Client: The site centres on a loop glutamine in a bacterial GCN5 family acetyltransferase, and the binder is a nanobody.

Target: MDWARLKTELGADNFDNGRTPEQYQRSFAASYSVCFALDGERIIGKARALSDGVCNAYIVDVWTQSDYRRQGIASSLVKQILADLQGQHVCLFTDDQQTFYHRLGFEEETTGMSQVIGQWLEKA

Starting nanobody: EVQVVESGGGLVQPGGSLRLSCAASGFSFNDIPTTIAWYRQAPGNQHERVAIIDDDGEITYRDSVKGRFTISRDNAKNTGYLQMNSLKSEDTAVYYCATILFIPRYFVHLETYWGQGTQVTVSS

Modelled complex:
């Protein structure tokens, strides 16, 4: 994967969150399951999951390029990730895509909790 | 070899109805996750998406056709449909069907196949 090109594509779509190409590479390399969507050579979607490989998983970094939305790309990415997570309890957070994840079999949970430790993307 | 063929176009009066069909061959909707989209192009205008239905049955319509057009699919017949009701003169265009195949391997690869188009003319 060309991580500098991924960062550029995400930036052009207003979805770059400040990771360097090396940080993108490290976060994806540390993931249990990773999936990209391509149209020819263009990267148009990504998703990844963190997991212990046994019982618990967490889906993050779900993105579809804005020009390619509502064509089933995000569904295909998440389904391919979920195929690697058989038998596990899978969680995620979403601000506004609840209907999409309901169709994939997710149910809303009302007891989620989160905290940023120190400054995000910075080691103390 | 993948082929896509539209049919069902024709001449109708304003307020009339037509049903377009999009028959795919060379693959099966049951074997490969597929999104079906209808596009149209009138002379002097840009190509525009009219309706789309993904492999999960999620549907999106262009605002100008919402409530008048209905997209559907019959996976057993390997065919998509666009039911067009309450037709207006501004609906006059060549209508194209696109099938977008999602090839799920290490990456999700999109392959798009277009039909030749079918003319829809709405005139009094």
């Amino acid at each position: 994967m060309d991580w500098a090109r991924l960062k550029t594509e995400l930036g052009a779509d207003n979805f770059d969150n400040g990771r360097t190409p090396e940080q993108y590479q490290r976060s994806f390399a540390a993931s249990y399951s990773v999936c990209f969507a391509l149209d020819g050579e263009r990267i148009i979607g990504k998703a990844r999951a963190l997991s212990d490989g046994v019982c618990n998983a967490y889906i993050v970094d779900v993105w579809t390029q804005s020009d390619y939305r509502r064509q089933g790309i995000a569904s295909s990415l998440v389904k391919q990730i979920l195929a690697d997570l058989q038998g596990q309890h899978v969680c995620l957070f979403t601000d506004d895509q609840q209907t999409f994840y309901h169709r994939l079999g997710f149910e809303e949970e009302t007891t989620g909790m989160s905290q940023v430790i120190g400054q995000w993307l910075e080691k103390a | 070899e993948v082929q896509v063929v539209e049919s069902g176009g024709g001449l109708v009066q304003p307020g009339g109805s037509l049903r377009l069909s999009c028959a795919a061959s060379g693959f099966s909707f049951n074997d490969i996750p597929t999104t079906i989209a209808w596009y149209r192009q009138a002379p002097g205008n840009q190509h525009e998406r009219v309706a789309i239905i993904d492999d999960d049955g999620e549907i999106t319509y262009r605002d100008s056709v919402k409530g008048r057009f209905t997209i559907s699919r019959d996976n057993a017949k390997n065919t998509g449909y666009l039911q067009m009701n309450s037709l207006k003169s501004e609906d006059t265009a060549v209508y194209y069907c696109a099938t977008i195949l999602f090839i799920p391997r290490y990456f999700v690869h999109l392959e798009t196949y277009w039909g030749q188009g079918t003319q829809v003319t709405v005139s009094s």

How do they meet?

Consultant: That glutamine, target Q71, touches binder T35 and I52, while CDR3 pairs its backbone with the target strand at F36 and L38. Numbering is sequential along each chain, not by an antibody scheme. All structures and outcomes here are computed, and none is measured.

Client: Step one is D56→R in CDR2. The aspartate hydrogen-bonds to target S75 and forms a salt bridge with K79.

Consultant: The swap is predicted to destabilize the complex, and no reliable pose emerges. Arginine probably turns attraction to K79 into repulsion.

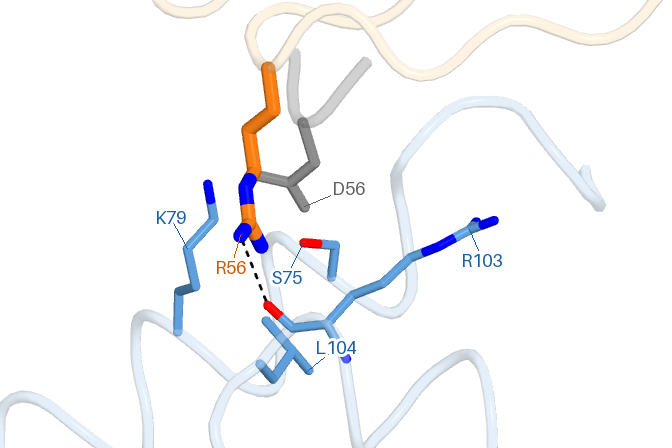
D56→R beside target S75, K79, R103 and L104, with the old side chain gray, the new one orange and target residues blue. Only one of the repeated predictions is pictured each time, with dashes for its possible hydrogen bonds; the text follows the consensus of the predictions, so the two can differ.

Client: What about F107→H in CDR3, where phenylalanine rests against target M1, F36 and L38?

Consultant: This is predicted to stabilize the complex and becomes the current lead. Histidine gives up M1, keeps F36 and L38, and hydrogen-bonds to the F36 backbone. A polar ring may suit an exposed strand edge.

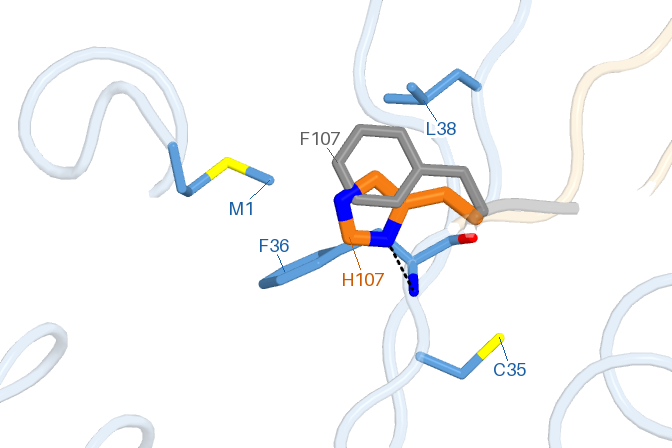
F107→H with target M1, F36 and L38.

Client: Next comes I52→P/L110→D. In CDR2, I52 touches target Q71; in CDR3, L110 pairs backbones with target L38 and contacts I44 and I73.

Consultant: Together they are predicted to destabilize the complex greatly, leaving no dependable pose. Proline could distort CDR2, and aspartate could bury a charge among hydrophobic residues, but their effects cannot be separated.

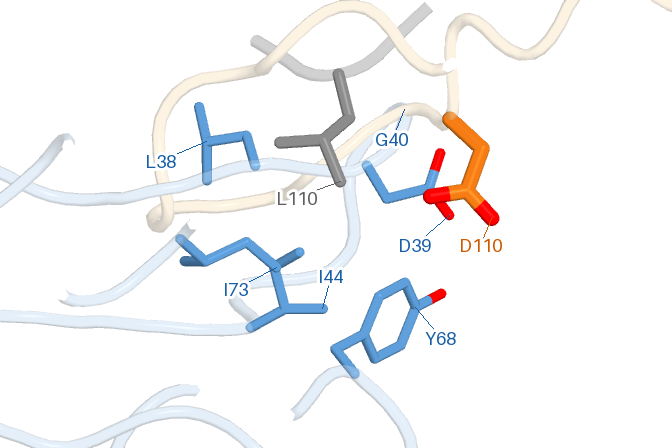
L110→D, overlaid on the earlier pose, near target L38, I44 and I73.

Client: And F102→L? That CDR3 ring lies over target G72, I73 and S76, where a helix begins.

Consultant: Leucine is predicted to stabilize the complex, so it joins H107 in the current lead. It touches only G72; elsewhere, binder V108 gains target L77 and binder T60 loses a hydrogen bond to target R70. A smaller side chain may let the loop settle, though the contacts give no clear explanation.

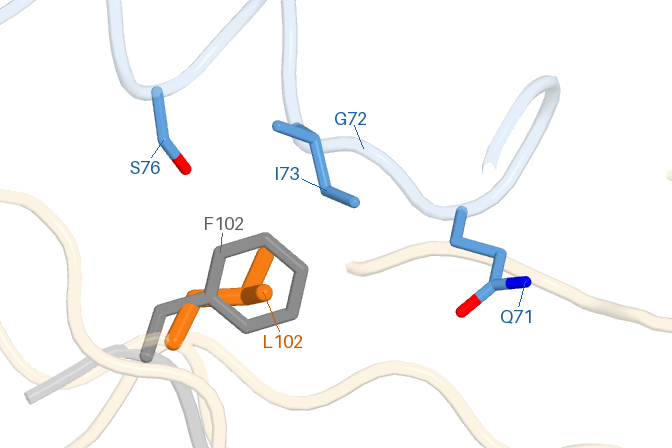
F102→L against target G72, I73 and S76.

Client: Suppose that leucine, touching target G72, changes through L102→T.

Consultant: Strong destabilization is predicted, with no trustworthy pose. Threonine may be too short and polar to cover the helix start.

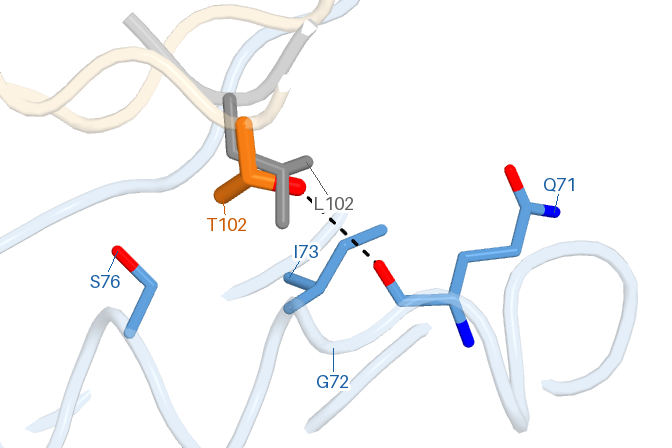
L102→T near target G72, I73 and S76.

Client: H107→F reverses an earlier swap. The histidine contacts target F36 and L38 and bonds to the F36 backbone.

Consultant: The reversal is predicted to destabilize the complex severely, and the binder cannot be placed with confidence. Phenylalanine cannot make that hydrogen bond, which again suggests that polarity helps here.

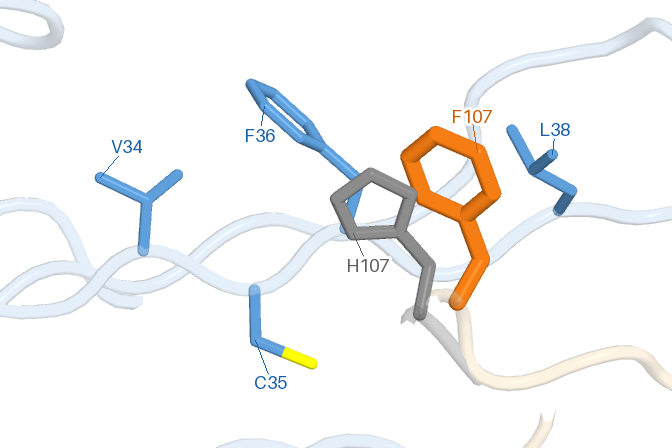
H107→F beside target F36 and L38.

Client: How does L110→Y fare? Besides its backbone bond to target L38, the leucine now touches D39, I44, Y68 and I73.

Consultant: It is predicted to stabilize the complex and is carried forward. Tyrosine keeps those contacts and reaches target Q71 with a hydrogen bond, so it plausibly fills the hydrophobic patch while satisfying its polar rim. Binder T60 regains its bond to target R70 and binder L102 reaches I73 and S76, while binder I100 eases away from Q71.

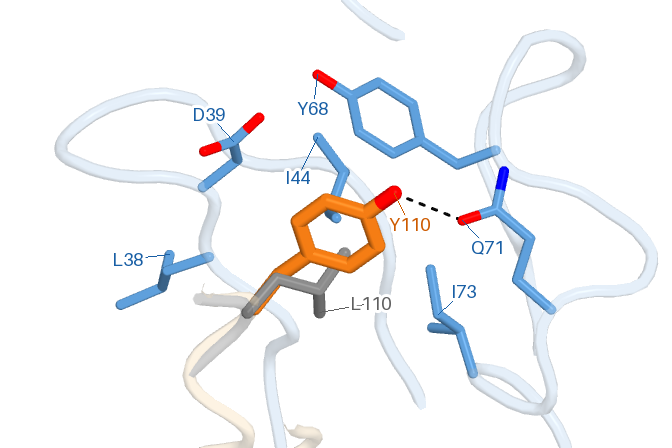
L110→Y among target I44, Y68, Q71 and I73.

Client: Then I100→L, at a CDR3 residue that only grazes target Q71?

Consultant: The prediction is a large destabilization. Leucine sits more fully against Q71, so the contacts don't explain the loss. More contact is not automatically better.

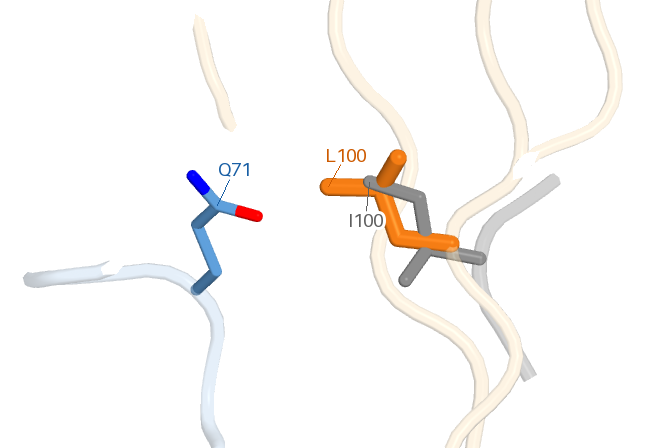
I100→L next to target Q71.

Client: What happens with L102→S, now that leucine covers target G72, I73 and S76?

Consultant: It is predicted to destabilize the complex sharply and yields no credible pose. Like threonine, serine probably offers too little nonpolar surface.

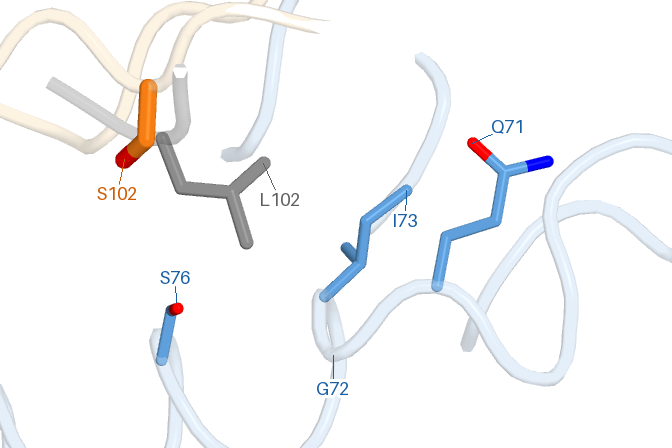
L102→S with target G72, I73 and S76.

Client: In CDR2, D54→H replaces an aspartate lying against target G72.

Consultant: Histidine is predicted to be strongly destabilizing, and the pose is uncertain. Glycine allows a close approach to the target backbone, which may leave no room for a ring.

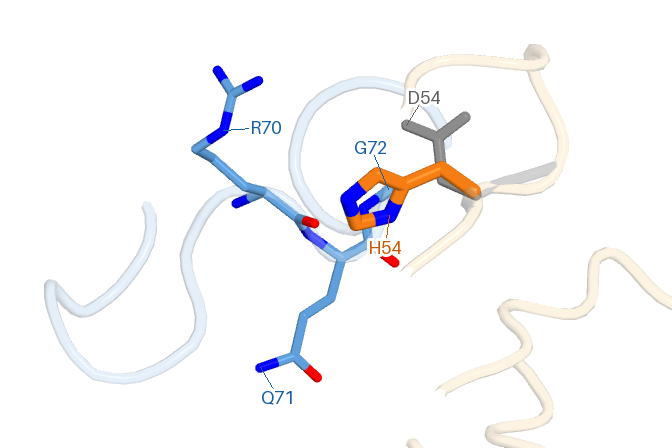
D54→H, overlaid on the earlier pose, near target R70, Q71 and G72.

Client: L102→I puts an isomer in place of the leucine on target G72, I73 and S76. What follows?

Consultant: Heavy destabilization is predicted, without a reliable pose. Hydrophobicity alone seems insufficient. Isoleucine, like threonine, branches next to the backbone, which may fit poorly here.

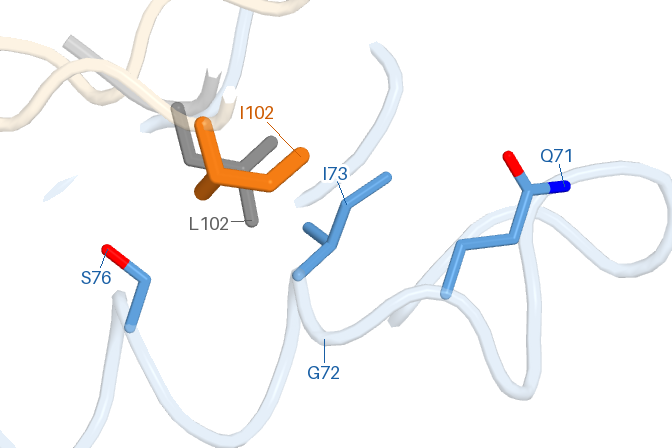
L102→I against target G72, I73 and S76.

Client: Consider Y110→I. Tyrosine touches target D39, I44, Y68 and I73, bonds to Q71 and pairs backbones with L38.

Consultant: This step is predicted to destabilize the complex. Isoleucine holds L38, D39 and I73 but loses I44, Y68 and Q71, presumably for lack of reach. Binder I100 and H109 pick up contacts with target Q71 and L38, respectively, apparently without making up the difference.

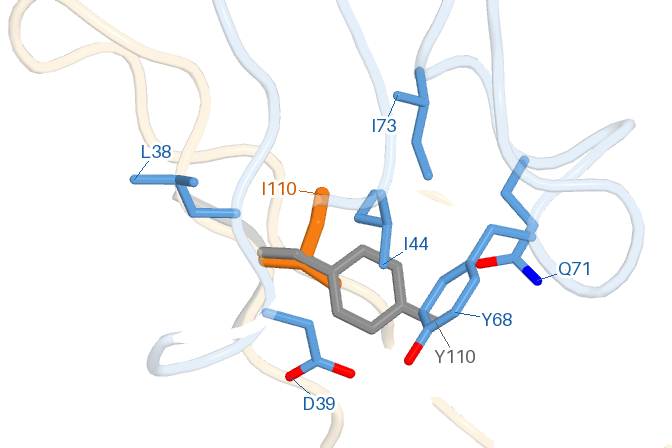
Y110→I among target I44, Y68, Q71 and I73.

Client: And V108→I/Y110→I? The tyrosine starts as before, while CDR3's V108 pairs backbones with target F36 and L38 and touches A37, S76 and L77.

Consultant: The pair is predicted to destabilize the complex. I108 keeps the pairing and trades L77 for target C35, and the backbone of binder Y106 bonds to target Q80. I110 again misses I44, Y68 and Q71, the likely cost given its result alone.

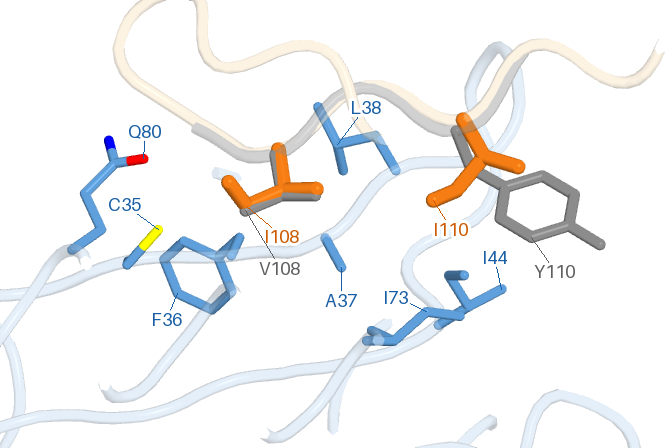
V108→I/Y110→I with target C35, A37, I44, I73 and Q80.

Client: Y110→H puts a different ring where tyrosine spans target I44, Y68 and I73 and bonds to Q71.

Consultant: A major destabilization is predicted, although histidine keeps the Q71 hydrogen bond and most neighbours. Binder I52 and D54 lose touch with target Q71 and G72, and binder R49 approaches the like-charged target R70. Perhaps the smaller, more polar ring shifts how the nanobody sits.

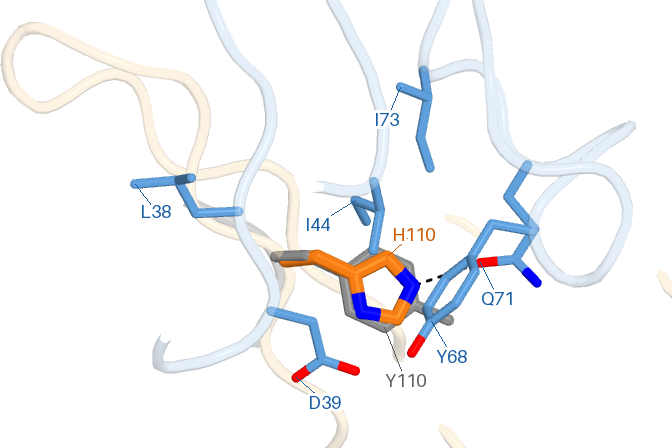
Y110→H near target I44, Y68, Q71 and I73.

Client: What about V108→I alone, replacing the valine on target A37, S76 and L77?

Consultant: Predicted stability is essentially unchanged, so the current lead keeps valine. Isoleucine preserves the backbone pairing and exchanges L77 for C35, seemingly an even trade.

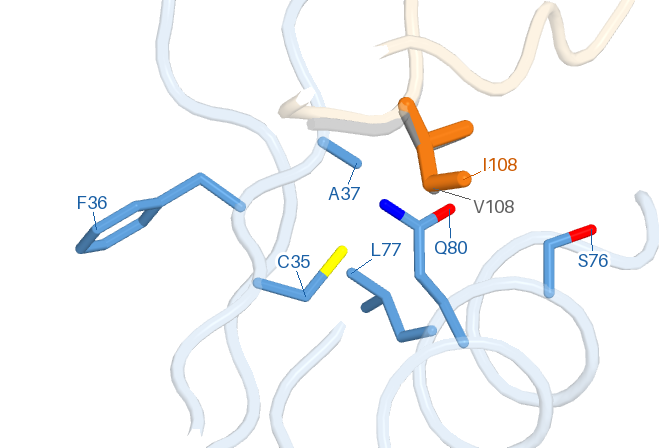
V108→I beside target C35, A37, S76 and L77.

Client: And D54→T/V108→I, changing both that valine and the aspartate on target G72?

Consultant: The combination is predicted to stabilize the complex and becomes the current lead. T54 touches target Q71 as well as G72, and I108 again reaches C35. Binder E58 gains a salt bridge with target R70, while binder H107 loses its bond to F36, so that bond appears dispensable here. Since V108→I alone is neutral, compact, uncharged threonine probably supplies the gain, at least alongside I108.

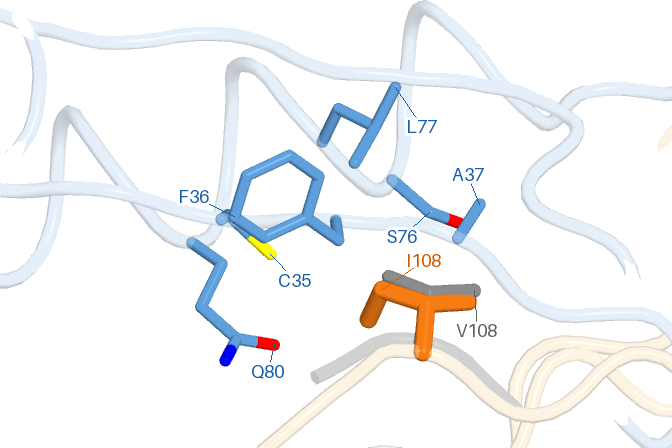
The V108→I swap with target C35, A37, S76 and L77.

Client: Which design comes out best overall?

Consultant: That one, carrying D54→T/F102→L/F107→H/V108→I/L110→Y. It is predicted to form a far more stable complex than the start, with a confidently modelled interface.

Final nanobody: EVQVVESGGGLVQPGGSLRLSCAASGFSFNDIPTTIAWYRQAPGNQHERVAIITDDGEITYRDSVKGRFTISRDNAKNTGYLQMNSLKSEDTAVYYCATILLIPRYHIHYETYWGQGTQVTVSS

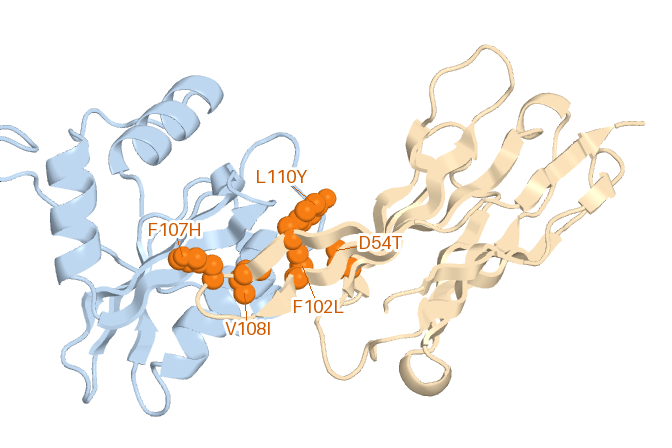
The final complex, with the target pale blue, the binder pale orange and side chains that differ from the start as orange spheres.

Client: So what does this target want from a binder?

Consultant: The predictions favor a CDR3 whose positions 108 and 110 pair with the target strand at F36 and L38. They prefer histidine at 107, valine or isoleucine at 108, and tyrosine at 110 to span the hydrophobic patch and reach target Q71. Leucine at 102 suits the helix start, and isoleucine is preferred at 100. Binder T35, I52 and a compact T54 hold the target's Q71–G72 loop, while acidic D56 and E58 meet target K79 and R70.

They disfavor a positive charge at binder position 56, a ring at 54, short polar or beta-branched residues at 102, and smaller replacements for tyrosine at 110. At 100 and 102, even exchanging leucine and isoleucine is predicted to be costly.